# A minibinder against a tyrosine phosphatase domain protein

The starting design, an 81-residue minibinder, sat with its second strand paired to a strand of the target and its first helix against a neighbouring loop. The target was a tyrosine specific protein phosphatases domain-containing protein from Candidatus Jorgensenbacteria bacterium.

Target sequence: MTPTRTLHSKEPVFEYNQITENIFIGTNMCCQTHFDDDLIAQDVWADISLEGERLDMPFGVSYFGWLPVEDGLAPTDDQMKFGVAMLDQLIGMGKRLYVHCEHGHGRSPTLVAAYFIMKGDSVGDAIERIRKKRSMIHITPKQKKALERWYTHVNSE

Starting binder sequence: MEKIVEEKLDNDFKTPEDYEKLMDKIKELMKKEGLDFKKELVGMAVVFGNEEDKTLIFIFKDGLIMEVDFKEKTILIERDR

Predicted starting complex, target first:
Amino acid sequence: MTPTRTLHSKEPVFEYNQITENIFIGTNMCCQTHFDDDLIAQDVWADISLEGERLDMPFGVSYFGWLPVEDGLAPTDDQMKFGVAMLDQLIGMGKRLYVHCEHGHGRSPTLVAAYFIMKGDSVGDAIERIRKKRSMIHITPKQKKALERWYTHVNSE
Amino acid sequence: MEKIVEEKLDNDFKTPEDYEKLMDKIKELMKKEGLDFKKELVGMAVVFGNEEDKTLIFIFKDGLIMEVDFKEKTILIERDR
């Protein structure tokens, strides 16, 4: 039986997926001492972390954002508004973004889904757009409820 | 804006150790004001110039904002009221 080794970063499996032209989602291995050179080589200059357990070392990026969220939980309504606005602004400037938490399974996909919802997706379609590119994502019930509230907020004005 | 804290930085922002010292300083300053950094934090805005012009902006609940200016070597905490 092979336990997951995601609990400690000394044996890094740096992995990520490109979700759209501008958006990458992956693990926190981007940013342990400085921003990863392979991401920079792909013209990724923005690091957006939802990992509440630690703060990145963003040396080398042009843009850094941090929305600390506890593992398994959703961004608060304020964090959702701030995070989506930050993504929208950077993407509108033509930037490529690396959006992550610890494993890139829940918290960061939730924020990216919220961005897609703001652009017109349903909750289901936003999640599936991400899952097609990063199949192991796992949106918790709390995260899904937050996306449903976000959907209602965006569409109820 | 109501100024709550104005403090000088005593270190640069070039190494992981500088970063850790900054975060400890920020948590200490907020604690003196009866605030828990993690409970109050909404997020951090990304503001970059060249290395000497870096500014970190932290957005907290209830209109509280912190600016860390590495050129002026200052930490400023304000509340929008």
């Amino acid at each position: 039986m092979t336990p997951t080794r995601t609990l400690h970063s000394k044996e890094p499996v740096f992995e990520y997926n490109q979700i759209t032209e501008n958006i990458f989602i992956g693990t926190n291995m981007c940013c342990q001492t400085h921003f990863d050179d392979d991401l920079i080589a792909q013209d990724v200059w923005a690091d957006i972390s939802l990992e509440g357990e630690r703060l990145d070392m963003p040396f080398g990026v042009s843009y850094f954002g941090w929305l600390p969220v506890e593992d398994g939980l959703a961004p608060t309504d304020d964090q959702m508004k701030f995070g989506v606005a930050m993504l929208d602004q950077l993407i509108g400037m033509g930037k490529r973004l690396y959006v992550h938490c610890e494993h890139g399974h829940g918290r960061s996909p939730t924020l990216v889904a919220a961005y897609f919802i703001m652009k017109g997706d349903s909750v289901g379609d936003a999640i599936e757009r991400i899952r097609k590119k990063r199949s192991m994502i796992h949106i918790t019930p709390k995260q899904k409820k937050a996306l449903e509230r976000w959907y209602t907020h965006v569409n109820s004005e | 804006m109501e100024k709550i804290v104005e403090e000088k930085l005593d270190n640069d922002f070039k190494t992981p150790e500088d970063y850790e010292k900054l975060m400890d300083k920020i948590k200490e300053l907020m604690k003196k004001e009866g605030l828990d950094f993690k409970k109050e934090l909404v997020g951090m805005a990304v503001v970059f110039g060249n290395e000497e012009d870096k500014t970190l902006i932290f957005i907290f609940k209830d209109g509280l904002i912190m600016e860390v200016d590495f050129k002026e070597k200052t930490i400023l905490i304000e509340r929008d009221r």

Binder residues M44 and V46 made backbone hydrogen bonds with target W66 and F64, while binder F13, P16, Y19 and M23 covered the target loop from L55 to F59. All structures, and every gain, loss or lack of effect, were estimated by computation rather than measured. Each round began from the parent sequence, meaning the best design up to that point.

## The paired strand and the loop beyond it

Round 1 changed V to I at position 46, where valine lay against target F64 and bonded to its backbone. The modelled interface improved greatly, and the replacement was kept. Isoleucine made the same contacts, so these did not explain the gain, although its extra methyl group may have filled space more snugly while preserving a branched shape suited to strands.

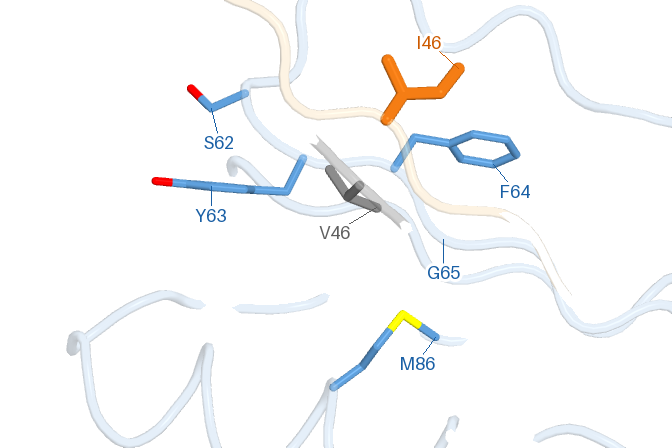
V to I at position 46, with the old side chain gray, the new one orange, and target residues including Y63, F64 and M86 blue. The close-ups each come from a single predicted structure, whose polar contacts are dashed; the text follows the consensus of the predictions, so the two can differ.

Round 2 tried A to R at position 45, whose alanine only grazed target F64, G65, F82 and M86. The variant came out far behind in the prediction and was dropped. It could not be placed reliably on the target, perhaps because a charged group was costly to bury in such nonpolar surroundings.

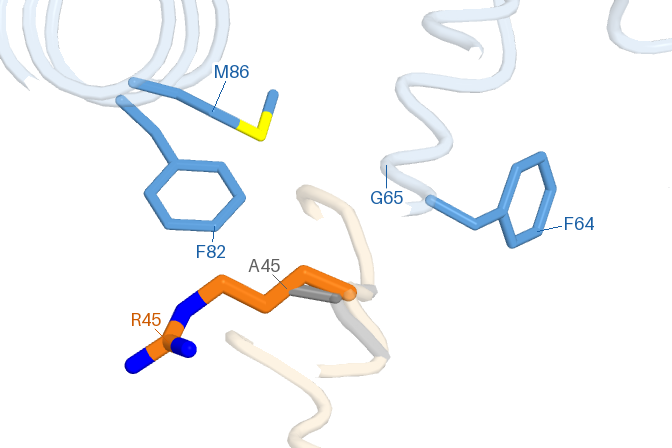
A to R at position 45, beside target F64, G65, F82 and M86.

In round 3 the replacement was N to K at position 50, a loop site without lasting target contact. The prediction hardly moved, and the parent sequence stayed. Lysine found no steady partner either, which probably left its charge with little influence.

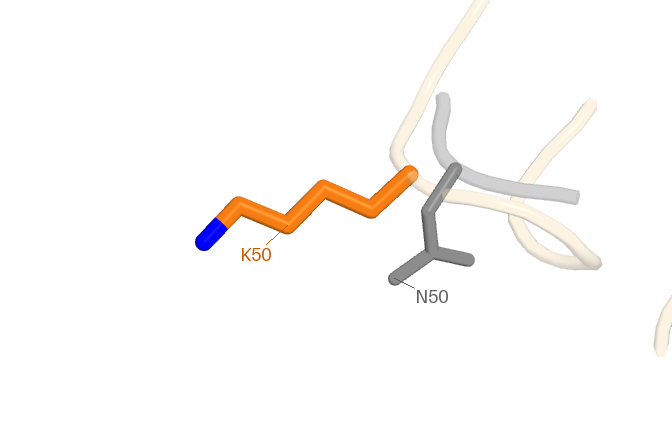
N to K at position 50, with no target residue near enough to draw.

## Where helix and strand meet the target loop

Round 4 changed Y to F at position 19, a helix residue then resting on target L55, M57 and F59. This was predicted to improve binding and entered the parent sequence. Phenylalanine kept those partners and added target P58, while binder F13 regained contact with target F59 and binder I46 reached P58. Removing the hydroxyl probably suited the ring to this hydrophobic loop.

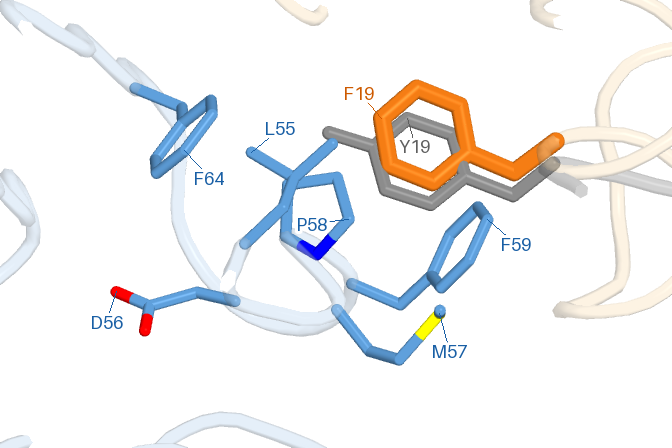
Y to F at position 19, with target L55 through F59 and F64.

Round 5 made the reversal I to V at position 46, where isoleucine now touched target P58 and F64. The modelled interface deteriorated sharply, so isoleucine remained. Valine preserved the packing and hydrogen bond with F64 but lost P58, suggesting that the longer side chain helped bridge the target's strand and loop.

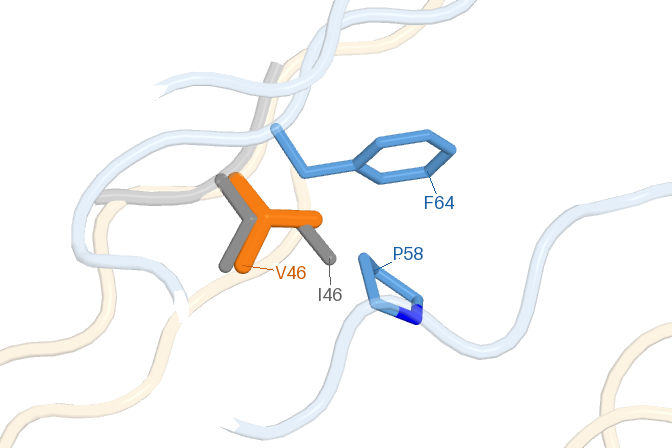
I to V at position 46, next to target P58 and F64.

Round 6 combined F to Y at position 13, P to V at position 16 and L to V at position 41. On the target, the phenylalanine had touched F59, the proline M57 and F59, and the leucine W66 and P68. The set was predicted to impair binding severely and was discarded. No dependable bound arrangement emerged. An added hydroxyl, a freer backbone or a shorter side chain could each have contributed, but their effects could not be separated.

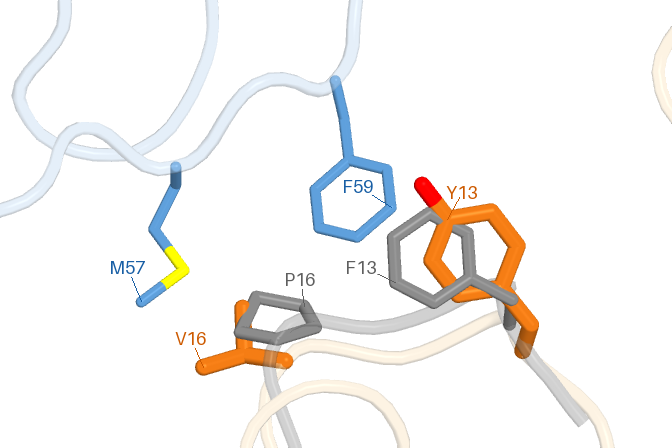
P to V at position 16 and F to Y at position 13, overlaid on the parent's pose near target M57 and F59.

Round 7 tested K to L at position 14, a loop residue that merely brushed target F59. Leucine came out far behind in the prediction and was not retained. Its own contact stayed marginal, but binder F13 lost target F59, and binder F19 lost target M57 and P58. The harm therefore seemed indirect, perhaps arising from a shift in the binder's loop and helix.

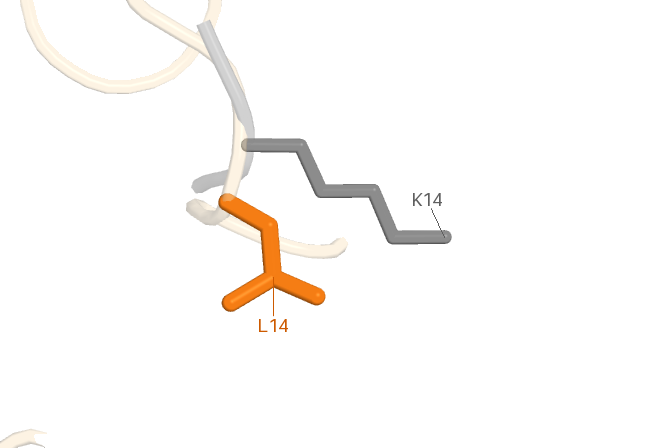
K to L at position 14, with no target residue within drawing range.

Round 8 put K to I at position 14, again at the fringe of target F59. The modelled interface deteriorated markedly, and lysine stayed. Isoleucine also just skimmed F59, while contacts from binder F13 to target F59 and from binder F48 to target P58 disappeared. A hydrophobic residue here may have unsettled its neighbours without supplying useful packing.

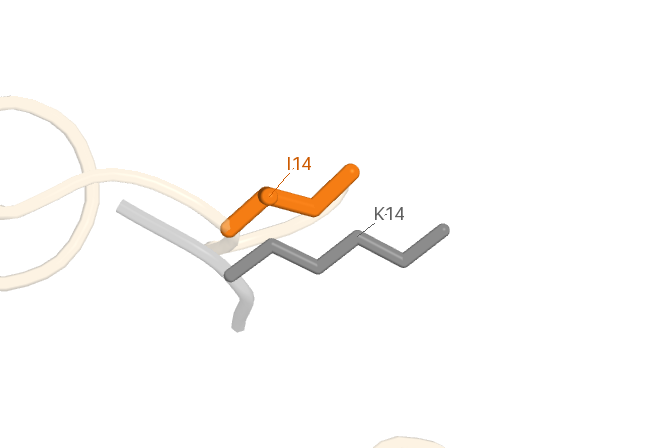
K to I at position 14, with no target residue close enough to show.

## The strand's side chains and the surrounding loops

Round 9 introduced V to S at position 47, where valine leaned on target Y63. Serine came out ahead in the prediction and was carried forward. It still touched Y63, and binder F48 lost its contact with target V61, so the contacts offered no clear explanation. A small polar side chain may simply have been easier to accommodate beside the tyrosine.

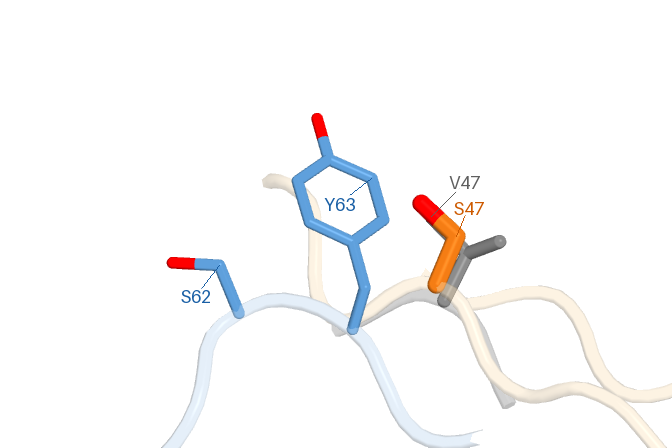
V to S at position 47, beside target S62 and Y63.

Round 10 joined three replacements: F to L at position 13, A to F at position 45 and D to Q at position 80. Binder F13 had rested on target F59, A45 had scarcely reached target F64, G65, F82 and M86, and D80 had no regular partner. The modelled interface improved, and all three entered the parent sequence.

Binder L13 kept target F59 and Q80 remained unengaged, while binder F45 settled against target Y63, M86 and L90. Filling that hydrophobic patch was a plausible source of the gain, although no variant isolated it. Because a large ring fitted here, arginine's earlier result probably reflected charge more than size.

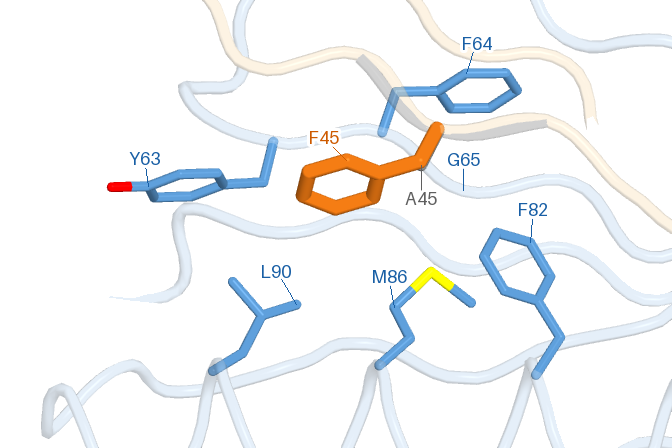
A to F at position 45, among target residues including Y63, F82, M86 and L90.

Round 11 repeated N to K at position 50, where asparagine still had no stable target contact. Predicted binding was essentially unchanged, and asparagine was retained. Lysine again engaged nothing consistently, as expected for a site outside the interface.

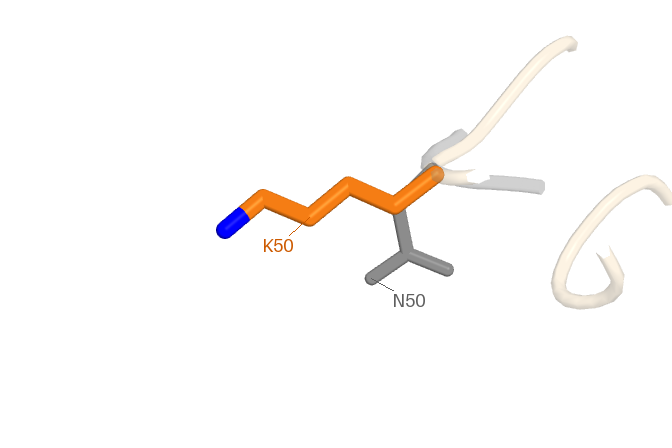
N to K at position 50, too far from the target for any of its residues to be drawn.

Round 12 changed M to W at position 44, where methionine contacted target F64 and W66 and bonded to the W66 backbone. The replacement was predicted to impair binding greatly and was set aside. Tryptophan kept these interactions and added target L55 and P58, but binder I46 lost P58. The rigid ring may have crowded a space that flexible methionine fitted well, outweighing its wider reach.

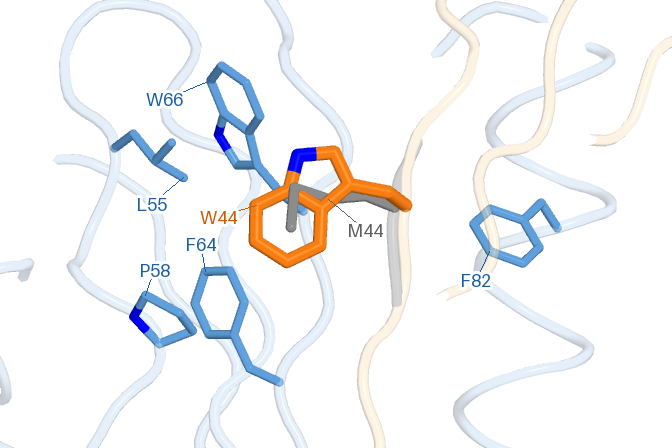
M to W at position 44, with target L55, P58, F64, W66 and F82.

In round 13 the replacement was L to W at position 41, a loop residue lying on target W66 and P68. The variant finished far behind in the prediction, leaving leucine in place. Tryptophan touched the same pair and binder F48 regained target V61, but binder L13 lost target F59, and binder F19 and I46 both lost target P58. Bulk at one end of the interface may have tilted the other end away.

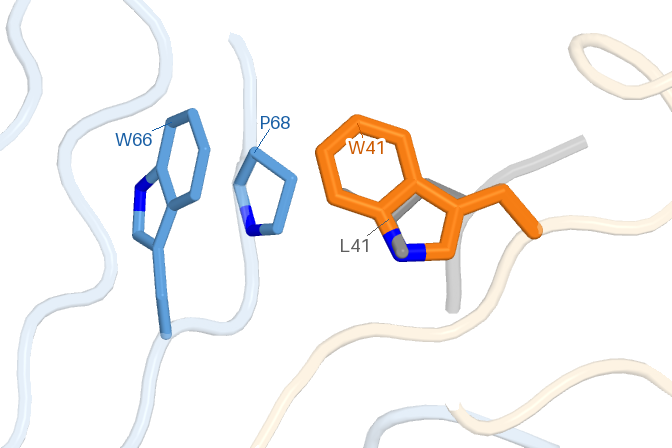
L to W at position 41, against target W66 and P68.

Round 14 tried G to K at position 43, a strand residue in faint contact with target W66, L67 and F82. The modelled interface deteriorated drastically, and glycine was kept. The variant had no trustworthy placement on the target. Glycine probably allowed a close approach that left no room for a long, charged side chain.

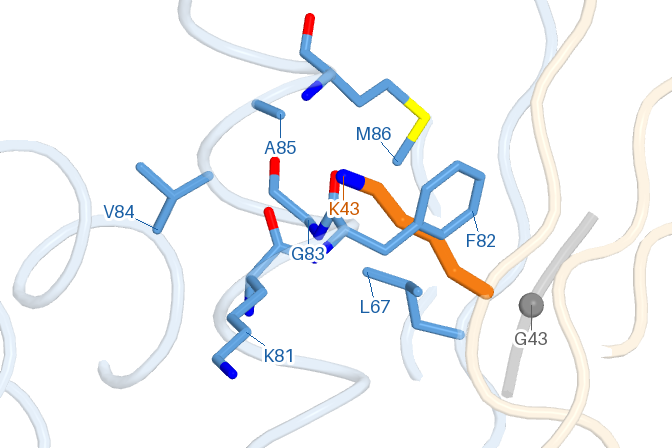
G to K at position 43, overlaid on the parent's pose near target L67 and K81 through M86.

Round 15 changed V to I at position 42, where valine touched target D78 and Q79 and made a backbone hydrogen bond to Q79. The two designs came out about level in the prediction, so the parent sequence stood. Isoleucine reproduced those interactions, and its extra methyl group apparently found nothing useful to fill beside these polar residues.

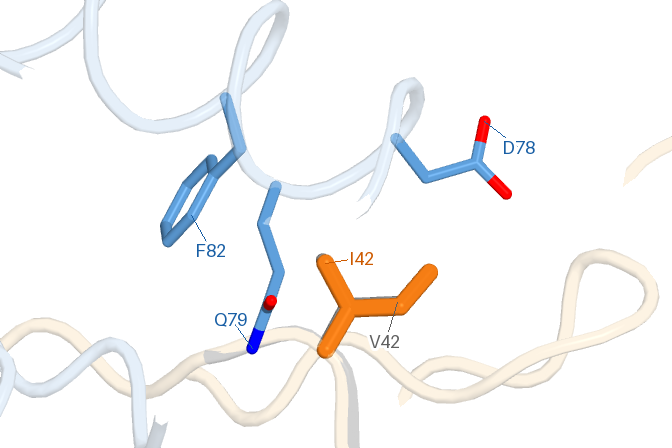
V to I at position 42, near target D78, Q79 and F82.

Round 16 tested K to F at position 14, where lysine still only glanced off target F59. Phenylalanine was predicted to impair binding heavily and was rejected. It made no persistent target contact. Although binder F48 gained target V61, binder L13, F19 and I46 lost target F59, M57 and P58, respectively. As with leucine and isoleucine, a hydrophobic side chain here appeared to disturb nearby packing.

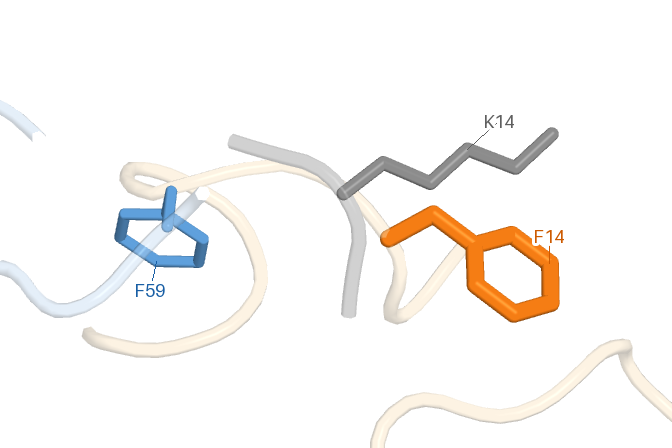
K to F at position 14, with target F59.

## The whole interface

The best design was the one from round 10, which came out far ahead of the start in the prediction and had a confidently modelled interface. Its retained replacements gave it L13, F19, F45, I46, S47 and Q80.

Final binder sequence: MEKIVEEKLDNDLKTPEDFEKLMDKIKELMKKEGLDFKKELVGMFISFGNEEDKTLIFIFKDGLIMEVDFKEKTILIERQR

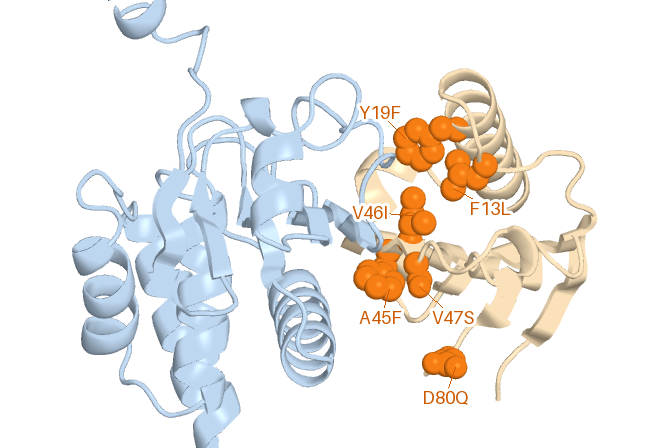
The final complex, with the target pale blue, the binder pale orange, and side chains that differ from the start as orange spheres.

The predictions favored a binder that paired its backbone with target S62, F64 and W66, here through F48, I46 and M44, and surrounded that pairing with well-fitted hydrophobic side chains. They preferred isoleucine to valine at 46, flexible methionine to tryptophan at 44, and serine to valine at 47. Binder F45 covered target Y63, M86 and L90, although its benefit was seen only in combination. Either valine or isoleucine served at 42.

Over the target loop from L55 to F59, the predictions favored phenylalanine at binder position 19, accompanied by nonpolar L13, P16 and M23. They disfavored tryptophan at 41 or 44, long positive side chains at 43 or 45, and hydrophobic replacements for K14. Binder G43 and K14 were thus worth preserving in the models, even though neither made much direct contact with the target.